Redesigning an antibody against a CAP domain-containing protein

The target is a CAP domain-containing protein from Cytophagales: MKKNIIVLLLTVTVFSCDKNDDPQPSTVEDEVLSLINDHRRSLGLANLELNTVIMEEARAHSCQMAEGSVPFGHQGFGDRVKRINEKIDGGASAENVANGYPTPQSVVAGWLNSSGHKKNIEGNYNLTGIGICKKENGTLYYTQIFIKK

The starting antibody Fv, with heavy (HC) and light (LC) chains each numbered sequentially: VH: DVQLQESGPSLVKPSQTLSLTCSVTGDSITSGEWSWIRKFPGNRLEYMGYVGDEGNPFYNPSLKSRISITRDTSKNQYYLDLNSVTTEDTATYYCANEGFEYWGQGTLVTVSA VL: DIVLTQSPATLSVTPGNSVSLSCRASQSIKFILHWYQQKSHESPRLLIKAVLVRASGIPSRFSGSGSGTDFTLSINSVETEDFGMYFCQQSRGKPYTFGGGTKLEIK

Structure prediction before any mutation:
């Protein structure tokens, strides 16, 4: 970076909100994506590309499940895809959810031990987003949304 | 609550076909992997295969030429047929749901002349 | 096929002591390793899925660890109800395979 530390504390973090950088995934969300893409590469499939619109929808769903405002599952998936497609104009879509897995490795292993979730992970998609939210008792809720653009 | 129960003969003669039924309650077999697993004398477990979505099976290659796993979704039952059995097929046969969270009670099948 | 090798074959323990059961895979299975208990005259019971996650109703004295090729099931303060067979199982690759088992018995 430049010698003068212009602060973007400016700006960025700082900005928190109006910074031109896209929202960043958490370290845990990044690791889940990395493990999903490791699996896809082991099969000769292309990596899924992170999309922040998808990630924000996934986070919102995970937080709603964690706080109990929607049941654990896929309720509202059609609306999530509709909102994503207002910005991305995507085609095929899928969703994986999970709760109670303490680490990225364990949730990915859990999804890969389920034929329906595994089918989504191995599917013909190119964009994804992962969102994680913690319930008050410490339980983690996970959502991954897949889009073909 | 998901329950699985095996049924079928306890004695089969060599060269015949071993046929078992798994009856499932508490969940639909239309999706997911619905498996057969056997335990030989001496505590060795062998995964045999499943019937999955749209009735598509997977078979352990060690059994591929002899095994068939099918389903009847209207009865919520799935089936094992193992052809040309020998005494080495004597085992306790289990059915299990995807993830092996729920198992049937197991049925001992003896292959003997 | 991915071979899972469990050791020891038999483990004798006095109730109240802690034990560790080993499962080694012939190739990396990452974290896709599960543990089952089977008592005499019972069906196998899922204990732990995905290395770390206890199944519903499994006491906290059971825990798992490991990754790649080396995995451990730990039982802290063994109780008399814990005696029986323990199996590891992988679902990283098909066919799914089980380890040869460890018999946990009273010393």
């Amino acid at each position: 970076m430049k010698k003068n530390i212009i602060v973007l504390l400016l700006t960025v973090t700082v900005f928190s909100c109006d910074k031109n950088d896209d929202p960043q995934p958490s370290t845990v969300e990044d690791e889940v994506l990395s493990l999903i893409n490791d699996h896809r590469r082991s099969l000769g499939l292309a990596n899924l590309e992170l999309n922040t619109v998808i990630m924000e929808e996934a986070r919102a769903h995970s937080c709603q499940m964690a706080e109990g405002s929607v049941p654990f599952g896929h309720q509202g998936f059609g609306d999530r895809v509709k909102r994503i497609n207002e910005k991305i104009d995507g085609g095929a879509s899928a969703e994986n959810v999970a709760n109670g897995y303490p680490t990225p490795q364990s949730v990915v292993a859990g999804w890969l031990n389920s034929s329906g979730h595994k089918k989504n992970i191995e599917g013909n998609y190119n964009l994804t987003g992962i969102g994680i939210c913690k319930k008050e008792n410490g339980t983690l809720y996970y959502t991954q949304i897949f889009i073909k653009k | 609550d998901v329950q699985l129960q095996e049924s079928g003969p306890s004695l089969v003669k060599p060269s015949q076909t071993l046929s078992l039924t798994c009856s499932v309650t508490g969940d639909s077999i239309t999706s997911g992997e619905w498996s057969w697993i056997r335990k030989f004398p001496g505590n060795r477990l062998e995964y045999m295969g499943y019937v999955g979505d749209e009735g598509n099976p997977f078979y352990n290659p060690s059994l591929k030429s002899r095994i068939s796993i099918t389903r009847d979704t209207s009865k919520n039952q799935y089936y094992l047929d193992l052809n040309s059995v020998t005494t080495e097929d004597t085992a306790t046969y289990y059915c299990a749901n995807e993830g092996f969270e729920y198992w049937g009670q197991g049925t001992l099948v003896t292959v003997s002349a | 096929d991915i071979v899972l090798t469990q050791s020891p074959a038999t483990l004798s323990v006095t109730p109240g002591n802690s034990v560790s059961l080993s499962c080694r895979a012939s190739q990396s299975i990452k974290f896709i390793l599960h543990w089952y208990q089977q008592k005499s005259h019972e069906s196998p019971r899922l204990l732990i899925k995905a290395v770390l996650v206890r199944a519903s109703g499994i006491p906290s004295r059971f825990s798992g660890s490991g990754s790649g090729t080396d995995f451990t099931l730990s039982i802290n303060s063994v109780e008399t109800e814990d005696f029986g067979m323990y199996f590891c199982q992988q679902s990283r690759g098909k066919p799914y395979t089980f380890g040869g088992g460890t018999k946990l018995e009273i010393k």

All structures and binding effects here are computed estimates that have not been tested experimentally.

The first candidate changes L to E at LC position 52, in CDR-L2, and yields a predicted gain. The leucine rests against target P102 and T103, where a loop leads into a helix. Glutamate keeps the P102 contact, reaches S106, and hydrogen-bonds to T103 and S106. Its carboxylate probably suits these hydroxyl-bearing residues better than a hydrocarbon does. This design becomes the baseline.

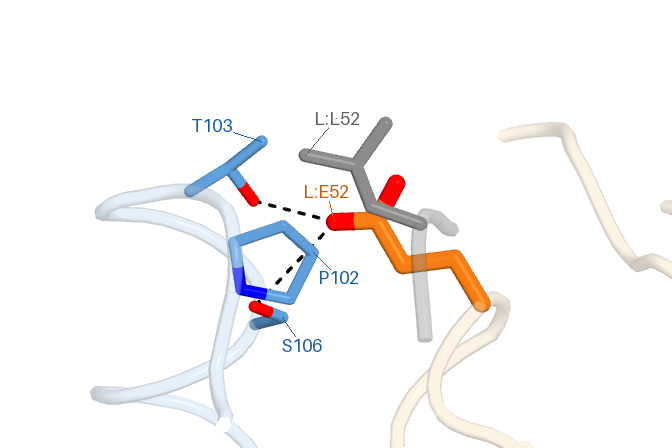
L to E at LC 52 beside target P102, T103 and S106, with the old side chain gray, the new one orange and the target blue. Throughout, dashed lines are the polar contacts of just the one model drawn; the text follows the consensus of the predictions, so the two can differ.

Combining E to Q at HC position 98, in CDR-H3, with E to D at LC position 52 gives a large predicted loss. In the baseline, HC E98 touches target S114 and hydrogen-bonds to S115, including its backbone. The candidate removes that charge and shortens the LC acid, and no reliable binding pose emerges. Either substitution could be responsible.

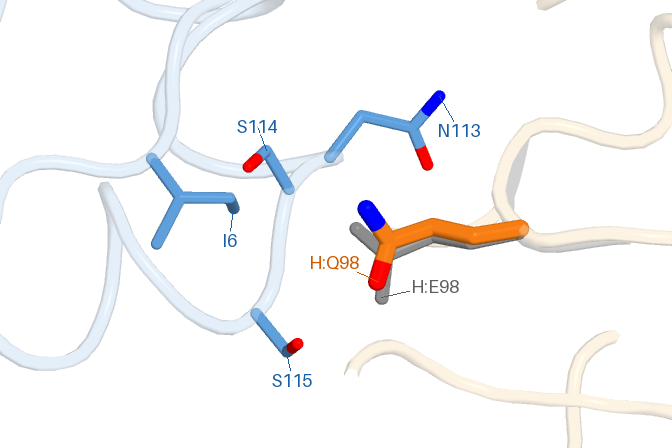
E to Q at HC 98, overlaid on the baseline pose, with target N113, S114 and S115.

Next come E to D at HC position 33 and F to L at LC position 31, each in its chain's first CDR. The pair underperforms badly in silico. HC E33 normally lies against target S115, and LC F31 against Q105 and S106. The smaller replacements may cover these helical surfaces less well, but the modeled complex is too uncertain to say.

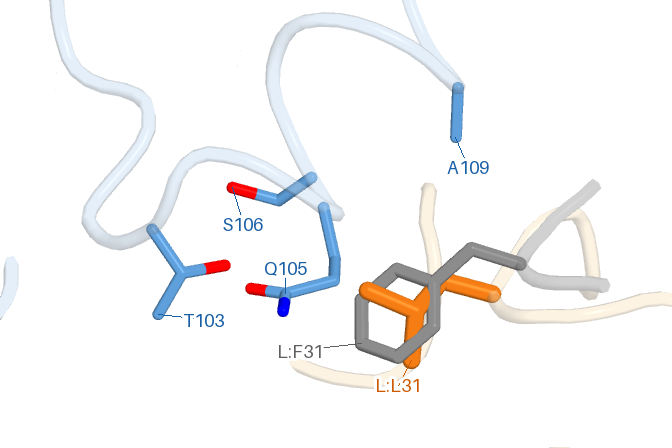
F to L at LC 31, with target T103, Q105, S106 and A109.

Y to W at HC position 102, in CDR-H3, brings a steep predicted loss. Neither ring makes lasting contact with the target, and HC E98 even picks up a hydrogen bond to target S114. The contacts do not explain the result.

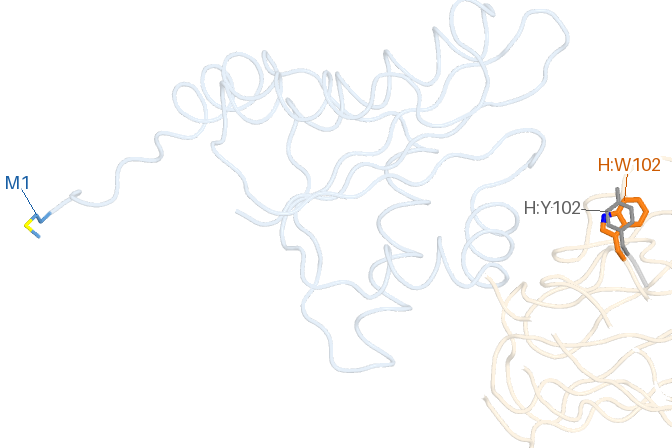
Y to W at HC 102, shown with target M1.

In the same loop, G to A at HC position 99 falls far below the baseline in silico. Both residues only graze target N113. Glycine can adopt backbone angles that alanine disfavors, so the cost might lie in loop shape.

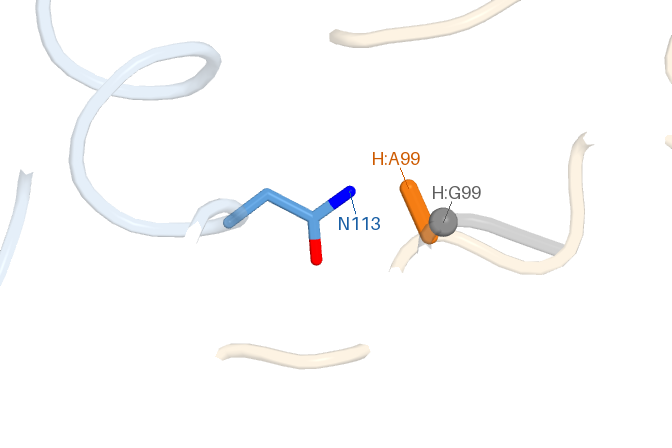
G to A at HC 99, near target N113.

Changing E to M at HC position 101, also in CDR-H3, produces a large predicted loss. Neither side chain consistently engages the target. Elsewhere, LC K49 gains contact with target Y101 while LC F31 loses S106. Replacing the acid with a hydrophobic residue may shift how the antibody sits.

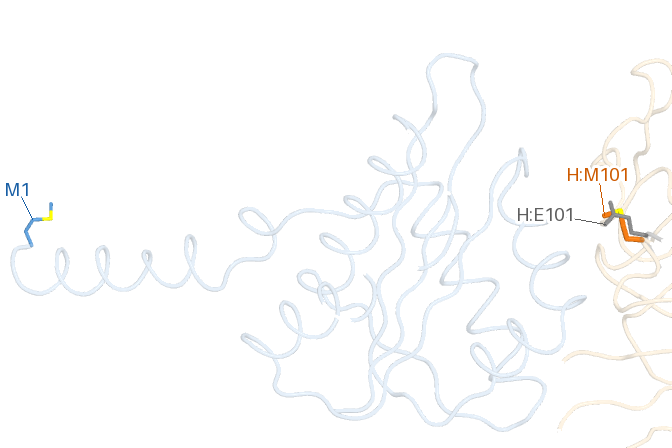
E to M at HC 101, shown with target M1.

With E to D at HC position 98, the candidate outperforms the baseline in silico. Aspartate gives up the contact with target S114 but retains the hydrogen bonding to S115, backbone included. Meanwhile, HC D53 in CDR-H2 forms a salt bridge with target K119. The shorter acid plausibly holds the serine while letting this charge pair form. The substitution joins LC E52 in the baseline.

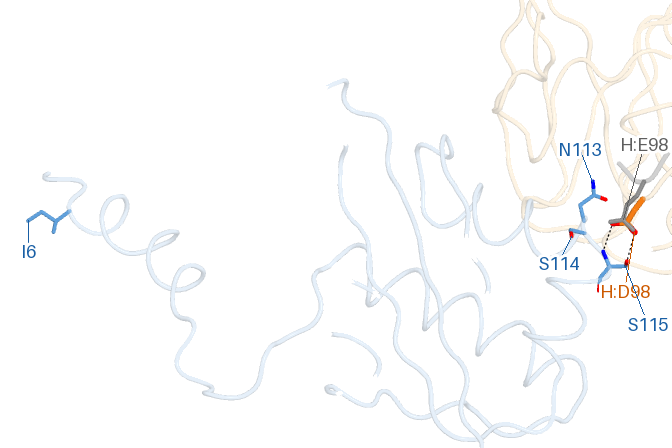
E to D at HC 98, with target N113, S114 and S115.

K to R at LC position 30, in CDR-L1, leads to a sharp predicted loss. Both basic residues merely brush target D38. LC R92 gains a hydrogen bond to target S42, but LC E52 loses its P102 contact and its bond to S106. The bulkier arginine may nudge the light chain away from a better fit.

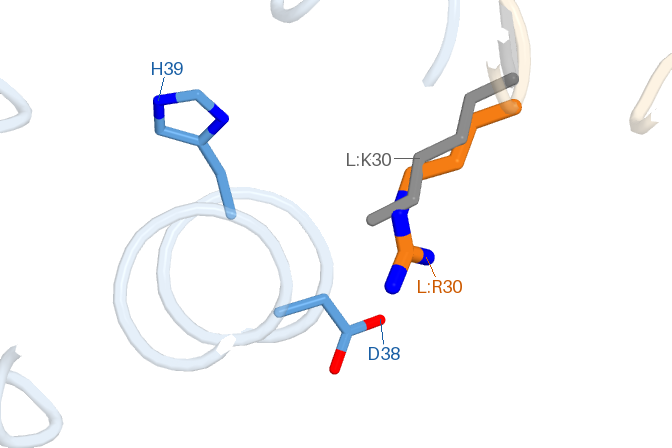
K to R at LC 30, near target D38 and H39.

A candidate carrying S to D at LC position 91, in CDR-L3, strongly underperforms in silico. Serine hydrogen-bonds to N113 on the target helix. Aspartate does too, with added close contact, and LC Y96 gains a bond to target K118. These additions do not account for the loss, though placing a charge in a snug, neutral site could be costly.

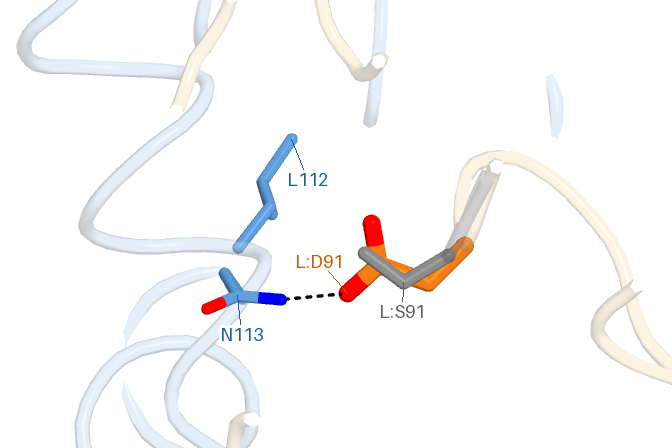
S to D at LC 91, with target L112 and N113.

For I to W at LC position 32, in CDR-L1, the predicted loss is severe. Isoleucine nestles against target A109 and L112, a small hydrophobic patch on the helix. With tryptophan, the antibody has no dependable placement, perhaps because the broad indole needs more room than the patch offers.

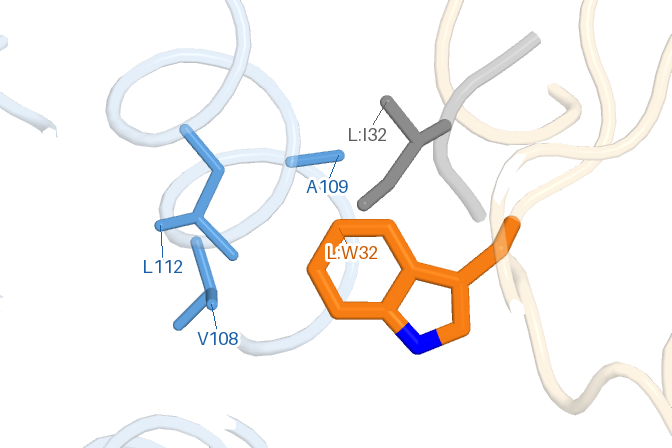
I to W at LC 32, with target V108, A109 and L112.

Trimming E to A at LC position 52 results in a large predicted loss. Glutamate contacts target P102 and hydrogen-bonds to T103 and S106, whereas the alanine candidate has no well-defined pose. A methyl group has neither leucine's reach nor glutamate's polarity, suggesting that this site rewards both.

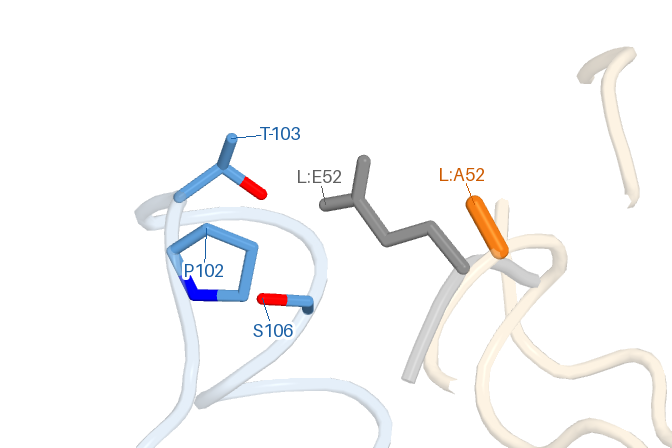
E to A at LC 52, with target P102, T103 and S106.

G to R at HC position 32, in CDR-H1, together with F to L at LC position 31, underperforms by a wide margin in silico. The glycine sits at the fringe of target S115, and the phenylalanine covers Q105 and S106. The new complex cannot be placed with confidence. Crowding by arginine and loss of the ring are both possible causes, since leucine has again arrived with another substitution.

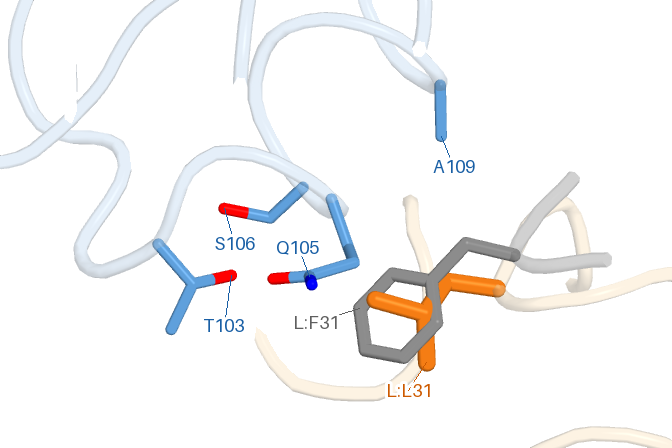
F to L at LC 31, alongside target T103, Q105, S106 and A109.

A large predicted loss follows S to A at LC position 91. Alanine lacks the hydroxyl that bonds to target N113, and the pose becomes uncertain. Taken with the aspartate result, this suggests a need for a small, uncharged hydrogen-bonding group.

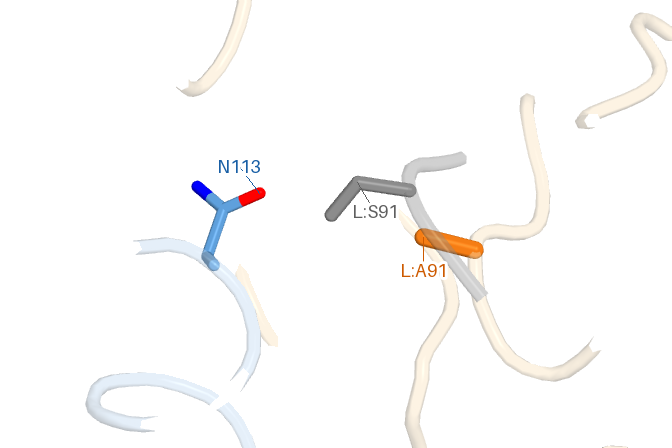
S to A at LC 91, beside target N113.

I to F at LC position 32 leaves the candidate far behind the baseline in silico. Phenylalanine touches target A109 and L112 just as isoleucine does, so the contacts alone offer no explanation. Given the tryptophan result, a compact aliphatic shape seems to fit better than an aromatic ring.

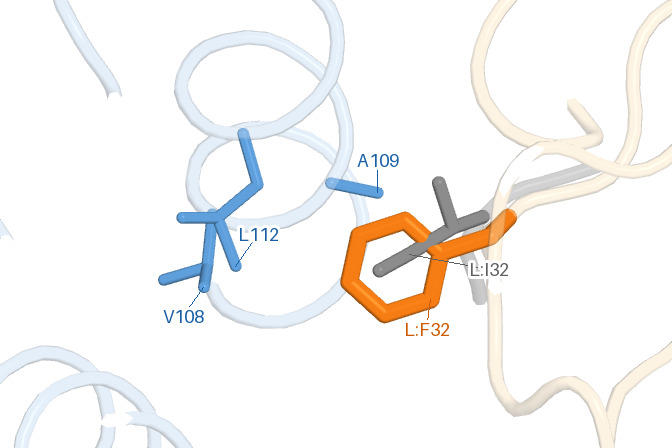
I to F at LC 32, with target V108, A109 and L112.

Pairing E to V at HC position 33 with S to T at LC position 91 gives a heavy predicted loss. The original residues meet target S115 and N113, respectively, but the new pair yields no trustworthy arrangement. Both replacements branch close to the backbone, which might hinder the fit, though their effects cannot be separated.

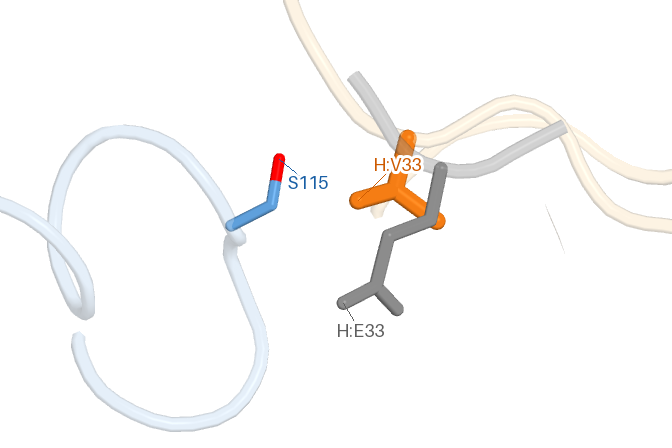
E to V at HC 33, beside target S115.

With V to F at LC position 53, in CDR-L2, the design substantially underperforms in silico. Valine leans against Y101 in the target loop, while phenylalanine leaves the binding pose unresolved. Aromatic rings can stack, but there may be too little space here.

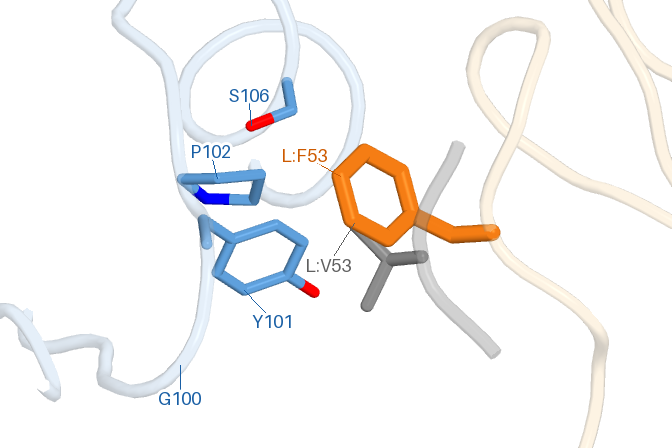
V to F at LC 53, with target G100, Y101, P102 and S106.

K to T at LC position 30 and F to Y at LC position 31 together deliver a predicted gain. Threonine drops lysine's glancing contact with target D38, and tyrosine keeps a ring against Q105 and S106. LC E52 loses its bond to S106, which therefore appears dispensable. A smaller residue at the edge or a more polar ring could help, but neither is tested alone. Both enter the baseline.

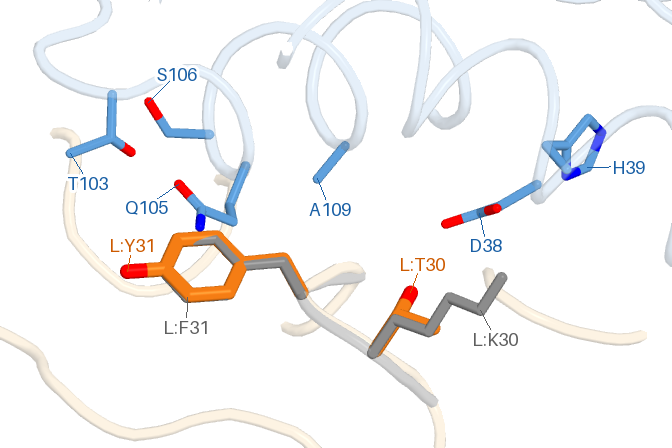
K to T at LC 30 and F to Y at LC 31, with target D38, H39, Q105 and S106.

That candidate is the best overall, with a confidently modeled interface and a large predicted gain over the start. It carries HC D98 and LC T30, Y31 and E52.

Its sequence is: VH: DVQLQESGPSLVKPSQTLSLTCSVTGDSITSGEWSWIRKFPGNRLEYMGYVGDEGNPFYNPSLKSRISITRDTSKNQYYLDLNSVTTEDTATYYCANDGFEYWGQGTLVTVSA VL: DIVLTQSPATLSVTPGNSVSLSCRASQSITYILHWYQQKSHESPRLLIKAVEVRASGIPSRFSGSGSGTDFTLSINSVETEDFGMYFCQQSRGKPYTFGGGTKLEIK

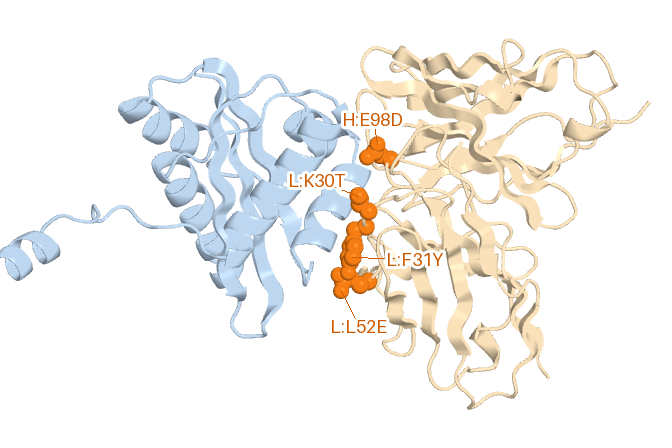
The final complex, with the target pale blue, the binder pale orange and side chains that differ from the start as orange spheres.

For this target, the predictions favor an acid at each end of the site: LC E52 reaching target P102, T103 and S106, and the shorter HC D98 bonding to target S115. Nearby, HC E33 rests on S115 and HC D53 pairs with target K119. Along the target helix, they favor an aromatic at LC 31 over Q105 and S106, a compact isoleucine at LC 32 over A109 and L112, and a small neutral hydroxyl at LC 91, which joins LC H34 in bonding to N113. LC A50 meets target S106 and A109, while LC V53 and framework K49 lie against target Y101.

The predictions argue against aromatics at LC 32 or 53, arginine at LC 30, alanine at LC 52, and alanine or aspartate at LC 91. They also favor leaving HC G99, E101 and Y102 alone, even though these residues have little or no direct contact with the target.